The antibody Fv described here covered a patch of helices, loops and strand residues on the YcgL domain-containing protein MAMP_02510 from Gammaproteobacteria, a surface that mixed charged, polar and hydrophobic side chains.

Target sequence: MKTYIYKSLKKEELYLYITKKDDFSEVPQELYNSMGREPQFVMELELSPEKPLARENVVTVIKNLETQGFHVQMPPRPEKLGDFVNQKKQHLH

Starting Fv: VH: EVQLVQSGAEVKKPGASVKVSCKASGYTLENDRIHWVRQAPGQGLEWIGGINPRFNAAFYRRKFQGRVTMTADTSTSTVYMELSSLRSEDTAVYYCARQLKMTIPFDYWGQGTLVTVSS VL: DVQVTQSPSSLSASVGDRVTITCRSSESIDNDFGLNYLSWYLHKPGKAPQLLIYEISNRASGVPDRFSGSGSGTDFTLTISSLQPEDFATYYCQQRYGISSTFGQGTKVEIK

All structures and outcomes were computed, and none was tested in the laboratory. Residues are numbered sequentially along each chain. Each step mutated the best design so far, called the reference, and was compared with it.

In step 1, heavy-chain Asn52→Arg/Met102→Gly was far inferior by the score. Asn52 in CDR-H2 had hydrogen-bonded to the backbone of target Glu66, and Met102 in CDR-H3 had rested against target Gln68. The variant could not be placed reliably on the target. Glycine may have removed packing and loosened its loop, but the two effects were not separated.

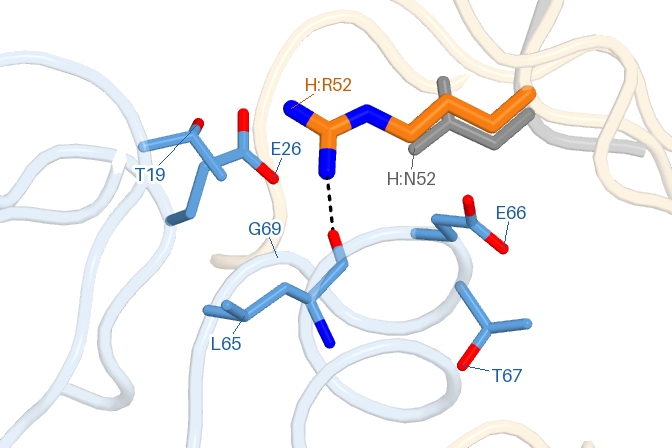
Heavy-chain Asn52→Arg, with the old side chain gray, the new one orange, and target residues including Glu26, Leu65 and Glu66 blue. Throughout, dashed lines are the polar contacts of just the one model drawn; the discussion ignores those that don't recur across predictions.

Step 2, heavy-chain Asn52→Tyr/Phe55→Tyr, was predicted to be severely damaging. Besides replacing the asparagine that bound the target backbone, it added a hydroxyl to a ring packed against target Met1, Thr19 and Glu66. No dependable binding mode emerged, perhaps because the larger residues crowded CDR-H2.

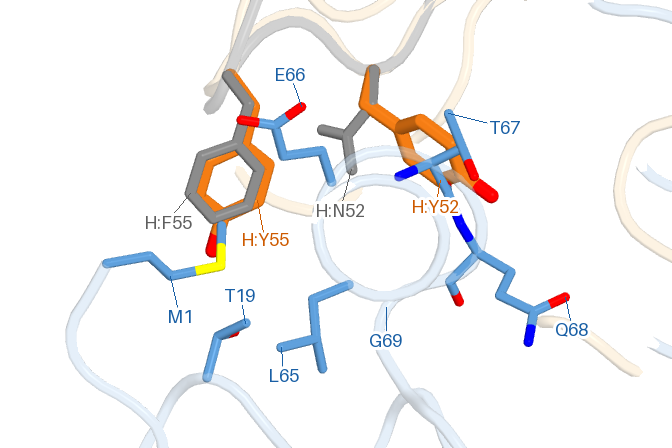
Heavy-chain Asn52→Tyr/Phe55→Tyr, overlaid on the reference pose near target Met1, Thr19 and Glu66.

Step 3 paired heavy-chain Arg33→His with light-chain Tyr97→Trp and was far inferior by the score. Arg33 in CDR-H1 had formed a salt bridge with target Glu26 and hydrogen bonds to the backbone of target Thr67 and Gln68, whereas Tyr97 had no consistent contact. The new pose was uncertain, but histidine, shorter and mostly neutral, probably could not maintain that network.

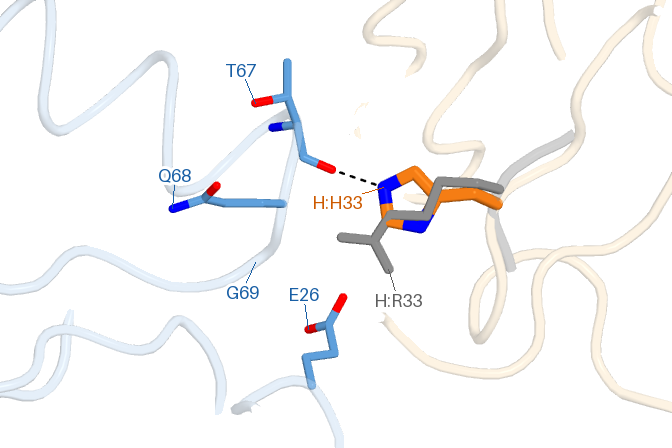
Heavy-chain Arg33→His beside target Glu26, Thr67 and Gln68.

Heavy-chain Ala57→Phe with light-chain Phe33→Met, step 4, was predicted to be highly damaging. Ala57 had sat against target Glu66, and Phe33 in CDR-L1 against target Leu31 and Met74. Without a trustworthy pose, crowding at the first site and loss of the flat ring at the second both remained plausible.

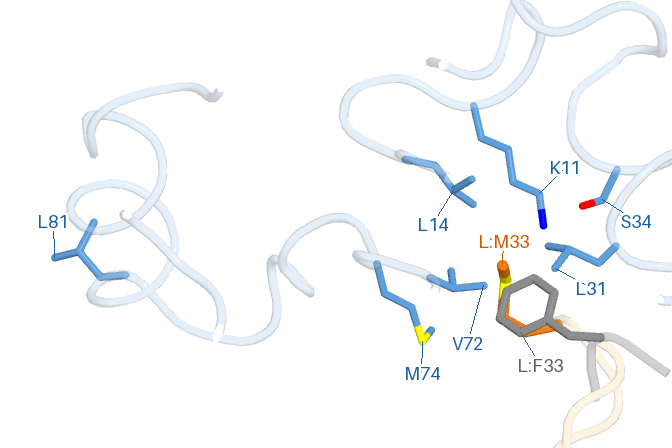
Light-chain Phe33→Met near target Leu31, Ser34 and Met74.

In step 5, heavy-chain Glu30→Leu with light-chain Tyr97→Asn was predicted to be tolerated, without displacing the reference. The salt bridge from Glu30 to target Lys20 disappeared, and neither new residue held a steady contact. The Fv shifted, bringing light-chain Leu35 against target Pro28, so the bridge seemed dispensable or its loss was offset.

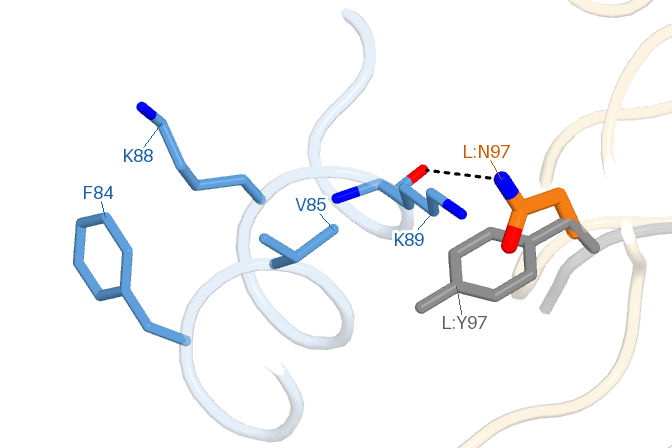
Light-chain Tyr97→Asn with target Phe84, Val85, Lys88 and Lys89.

Step 6, heavy-chain Glu30→Asp/Arg33→Thr, was far inferior by the score. It shortened the salt-bridge partners of target Lys20 and Glu26 and left the pose unresolved. Since position 30 had accepted leucine, losing the arginine's charge and reach was the likelier cause.

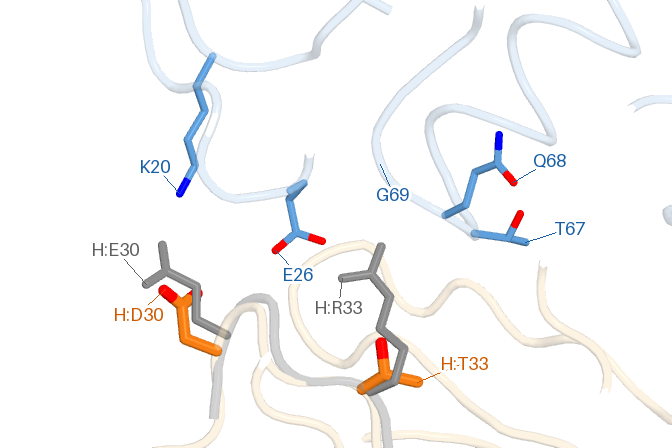
Heavy-chain Glu30→Asp/Arg33→Thr, overlaid on the reference pose near target Lys20, Glu26 and Gln68.

Step 7 combined heavy-chain Ala58→Tyr with light-chain Phe33→Val and was predicted to be damaging. Ala58 had made no lasting contact, and the variant had no reliable placement. Valine may have been too short to reach target Leu31 and Met74, although the bulky tyrosine could also have contributed.

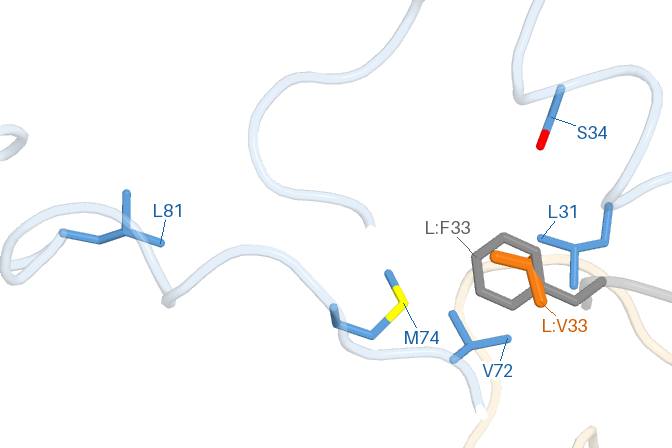
Light-chain Phe33→Val near target Leu31, Val72 and Met74.

In step 8, heavy-chain Arg33→His with light-chain Phe33→Asn proved far inferior by the score. The pair removed the arginine that bound target Glu26 and put a polar amide where a ring had met target Leu31 and Met74. Either change could have accounted for the lack of a convincing pose.

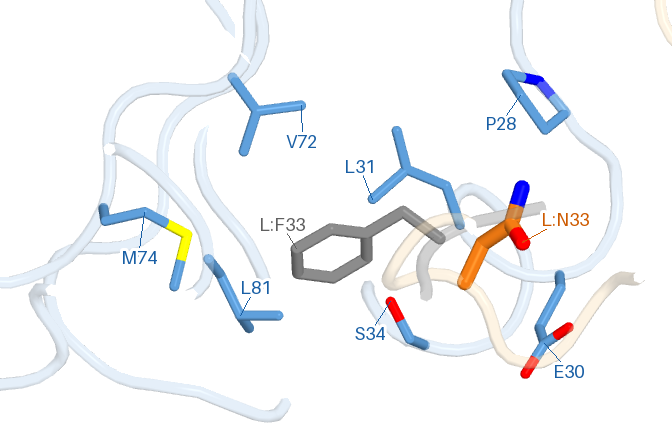
Light-chain Phe33→Asn, overlaid on the reference pose among target Leu31, Ser34 and Met74.

Heavy-chain Asn31→Tyr/Arg33→Pro, step 9, was predicted to be severely damaging. Asn31 had only grazed target Lys20 and Glu26, so suspicion fell mainly on the loss of Arg33, though the new complex was too uncertain to interpret. Proline offered neither charge nor hydrogen-bond donors and may have distorted CDR-H1.

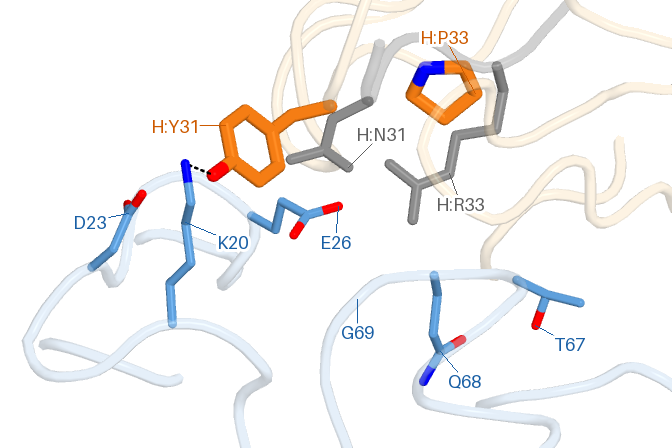
Heavy-chain Asn31→Tyr/Arg33→Pro beside target Lys20, Glu26 and Gln68.

Step 10, heavy-chain Arg54→Lys with light-chain Gly34→Tyr, was about level by the score and was not kept. Lys54 lost the arginine's hydrogen bond to target Thr19, along with its close approach to the like-charged target Lys20. Tyr34 lay against target Pro28, Glu30 and Leu31, but the pose shifted and light-chain Phe33 left target Leu31. Gains and losses may have cancelled.

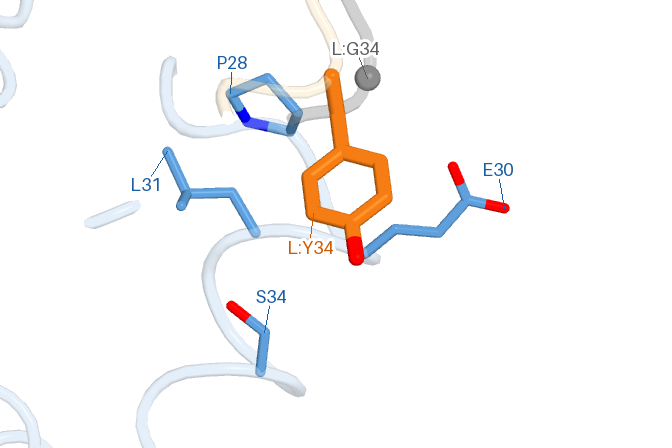
Light-chain Gly34→Tyr with target Pro28, Glu30 and Leu31.

In step 11, light-chain Asn36→Pro/Ser100→Tyr was predicted to be tolerated, and the reference stood. Neither original residue had engaged the target steadily, and of the replacements only Tyr100 brushed it, at Lys63. Light-chain Leu35 traded target Phe70 for target Glu30, apparently with little net effect.

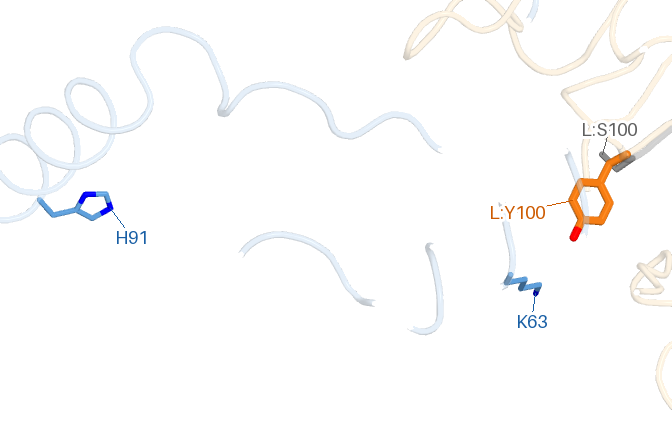
Light-chain Ser100→Tyr near target Lys63 and His91.

Heavy-chain Lys101→Ser with light-chain Asn31→Gly, step 12, was roughly equivalent by the score and was set aside. Lys101's faint contact with target Ser25 and Asn31's hydrogen bond to target Glu30 both vanished. New packing may have compensated, as heavy-chain Met102 reached target Pro28 and light-chain Phe33 reached target Ser34.

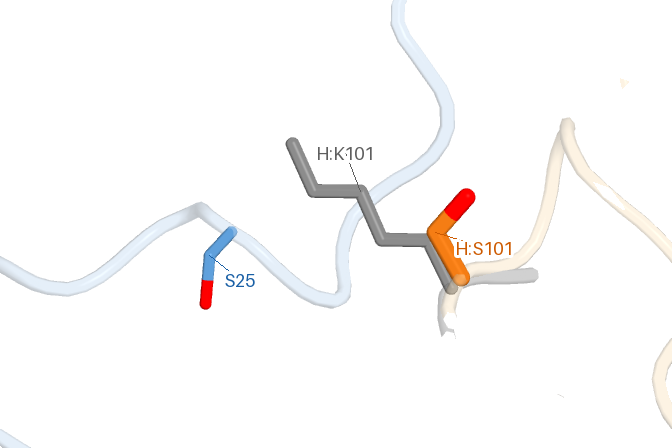
Heavy-chain Lys101→Ser beside target Ser25.

Step 13, light-chain Leu35→Phe/Gly98→Leu, was far superior by the score and became the reference. Leu35 had packed only against target Phe70, whereas Phe35 also covered target Pro28 and Leu31. In CDR-L3, Leu98 reached target Gln68 and Phe70, where glycine had made no steady contact. Light-chain Phe33 also gained a backbone-to-backbone hydrogen bond with target Leu31 and packing against target Ser34. Together, the larger nonpolar side chains probably buried this hydrophobic patch more completely.

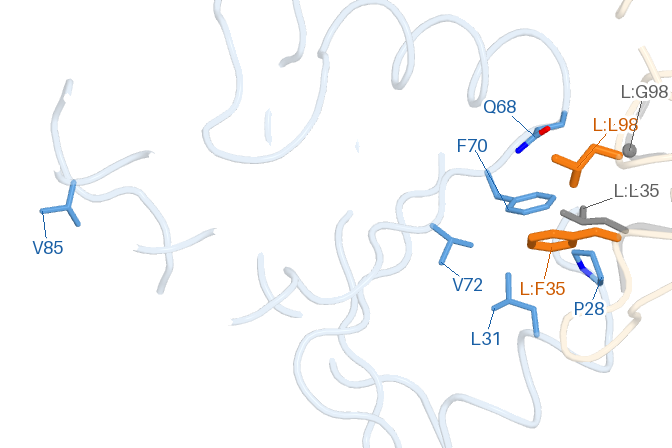
Light-chain Leu35→Phe/Gly98→Leu with target Pro28, Leu31, Gln68 and Phe70.

In step 14, heavy-chain Phe55→Ile with light-chain Tyr37→Trp was predicted to be highly damaging. No credible pose remained. Branched isoleucine may have fitted poorly where the ring had met target Met1, Thr19 and Glu66. Tyr37 had no regular target contact, but tryptophan could have disturbed the neighbouring loops.

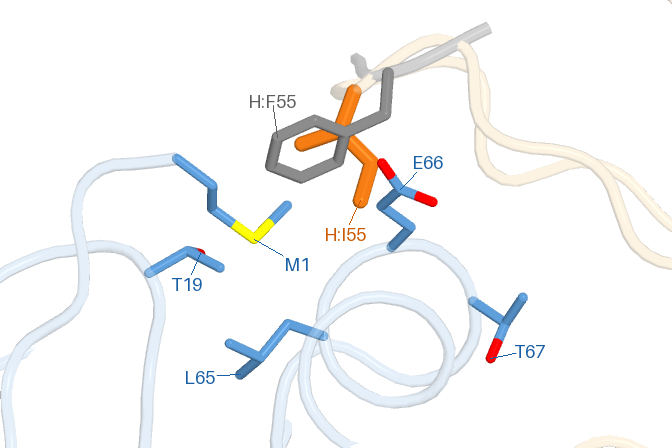
Heavy-chain Phe55→Ile near target Met1, Thr19 and Glu66.

Heavy-chain Asn52→Arg/Met102→Ala, step 15, was predicted to be advantageous and was carried forward. In the reference, Asn52 had hydrogen-bonded to the target backbone at Glu66 and Thr67; Arg52 did so at Leu65 and Glu66 while still packing against Thr67. Ala102 settled against target Gln68, whereas methionine had by then only skimmed target Glu26. Heavy-chain Lys101 gained a hydrogen bond to the backbone of target Ser25, and heavy-chain Arg54 lost its contacts with target Thr19 and Lys20, possibly easing repulsion from the lysine.

The same arginine had appeared in step 1. The opposite outcome could have reflected alanine rather than glycine at position 102, the altered light chain, or both.

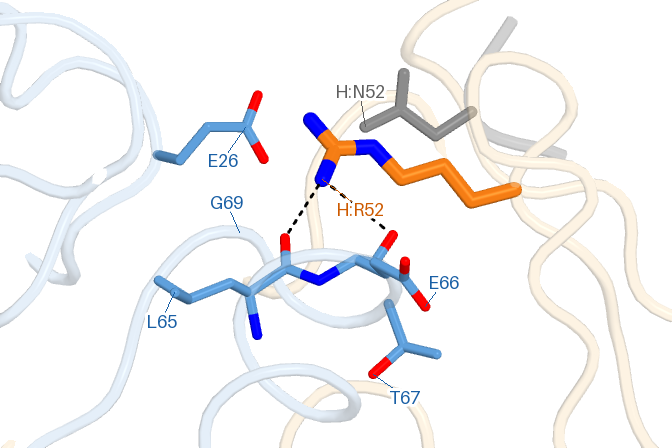
Heavy-chain Asn52→Arg with target Glu26, Leu65, Glu66 and Thr67.

Step 16, light-chain Phe35→Leu/Leu98→Pro, was far inferior by the score. Leu35 retained target Pro28 and Phe70 but lost the ring's contacts with target Leu31 and Val72, and light-chain Phe33 left target Ser34. Pro98 still touched target Phe70, so thinner packing, a constrained CDR-L3 backbone, or both may have been responsible.

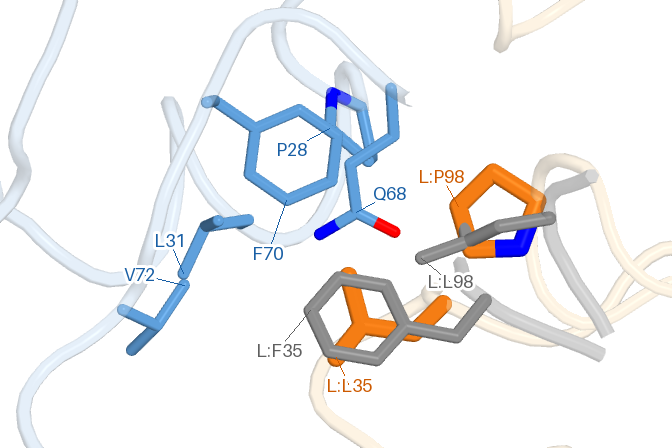
Light-chain Phe35→Leu/Leu98→Pro among target Pro28, Leu31, Phe70 and Val72.

In step 17, light-chain Leu98→Pro/Ile99→Ala was predicted to be severely damaging. Ile99 had packed against target Thr67 and Gln68, while alanine scarcely reached Thr67. Pro98 met target Gln68, Phe70 and Lys89, and CDR-H3 formed new contacts with target Ser25 and Glu26. These additions apparently could not offset the lost isoleucine packing or possible strain from proline.

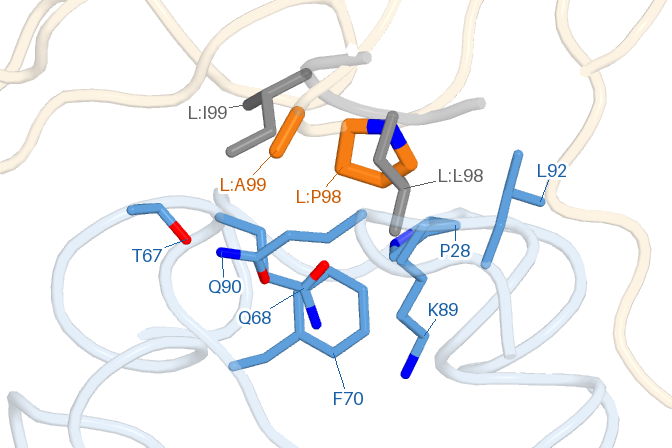
Light-chain Leu98→Pro/Ile99→Ala near target Thr67, Gln68, Phe70 and Lys89.

Step 18, heavy-chain Ile104→Leu with light-chain Tyr97→Phe, was superior by the score and was kept. Position 104 had no stable target contact before or after, and position 97 merely exchanged a glancing contact with target Lys89 for one with Lys88. These contacts did not explain the gain. Heavy-chain Arg52, however, acquired a salt bridge with target Glu26, suggesting an indirect effect through loop packing.

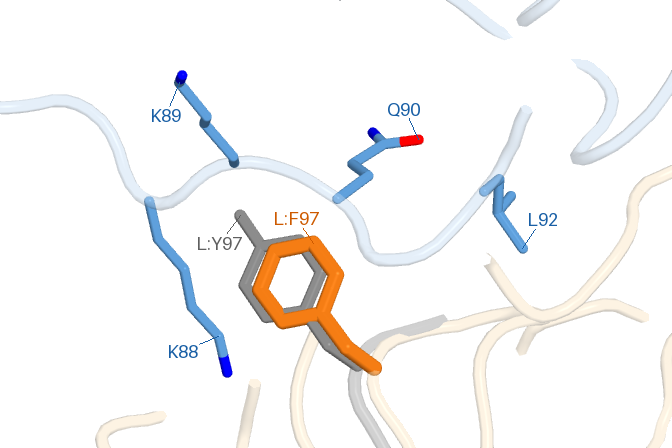
Light-chain Tyr97→Phe beside target Lys88, Lys89, Gln90 and Leu92.

That variant was the best overall, far superior to the start by the score and with a confidently predicted interface. It carried heavy-chain Asn52→Arg/Met102→Ala/Ile104→Leu and light-chain Leu35→Phe/Tyr97→Phe/Gly98→Leu.

Final Fv: VH: EVQLVQSGAEVKKPGASVKVSCKASGYTLENDRIHWVRQAPGQGLEWIGGIRPRFNAAFYRRKFQGRVTMTADTSTSTVYMELSSLRSEDTAVYYCARQLKATLPFDYWGQGTLVTVSS VL: DVQVTQSPSSLSASVGDRVTITCRSSESIDNDFGFNYLSWYLHKPGKAPQLLIYEISNRASGVPDRFSGSGSGTDFTLTISSLQPEDFATYYCQQRFLISSTFGQGTKVEIK

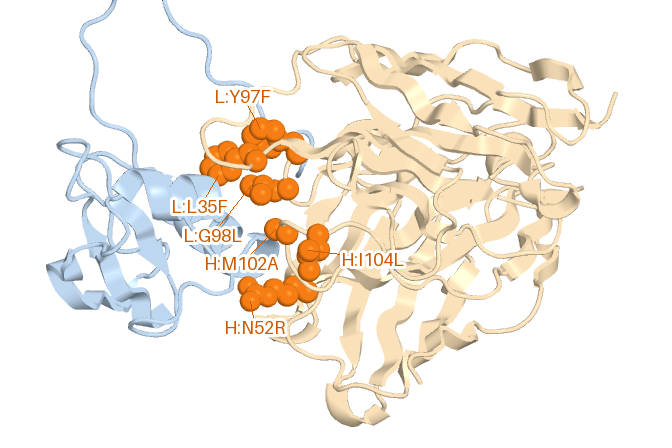
The whole final complex, with the target pale blue, the Fv pale orange and the side chains that differ from the start as orange spheres.

On the heavy chain, the predictions favored arginines at 33 and 52, long and positively charged, pairing with target Glu26 while hydrogen-bonding to the target backbone from Leu65 to Gln68. Around them, heavy-chain Phe55, Ala57 and Phe59 covered target Met1, Glu66 and Thr67, and a small alanine at 102 sufficed against target Gln68. On the light chain, they favored aromatic rings at 33 and 35 and leucine at 98 over the hydrophobic surface of target Pro28, Leu31, Phe70 and Met74, with isoleucine at 99 against target Thr67 and Gln68. Polar contacts from heavy-chain 30 and 54 and light-chain 31 appeared to matter less.

Because mutations came in pairs, the warnings were inferences too. The predictions disfavored every variant that replaced heavy-chain Arg33 or Phe55 or light-chain Phe33, as well as those with glycine at heavy-chain 102, or with proline at light-chain 98 alongside a smaller side chain at light-chain 35 or 99.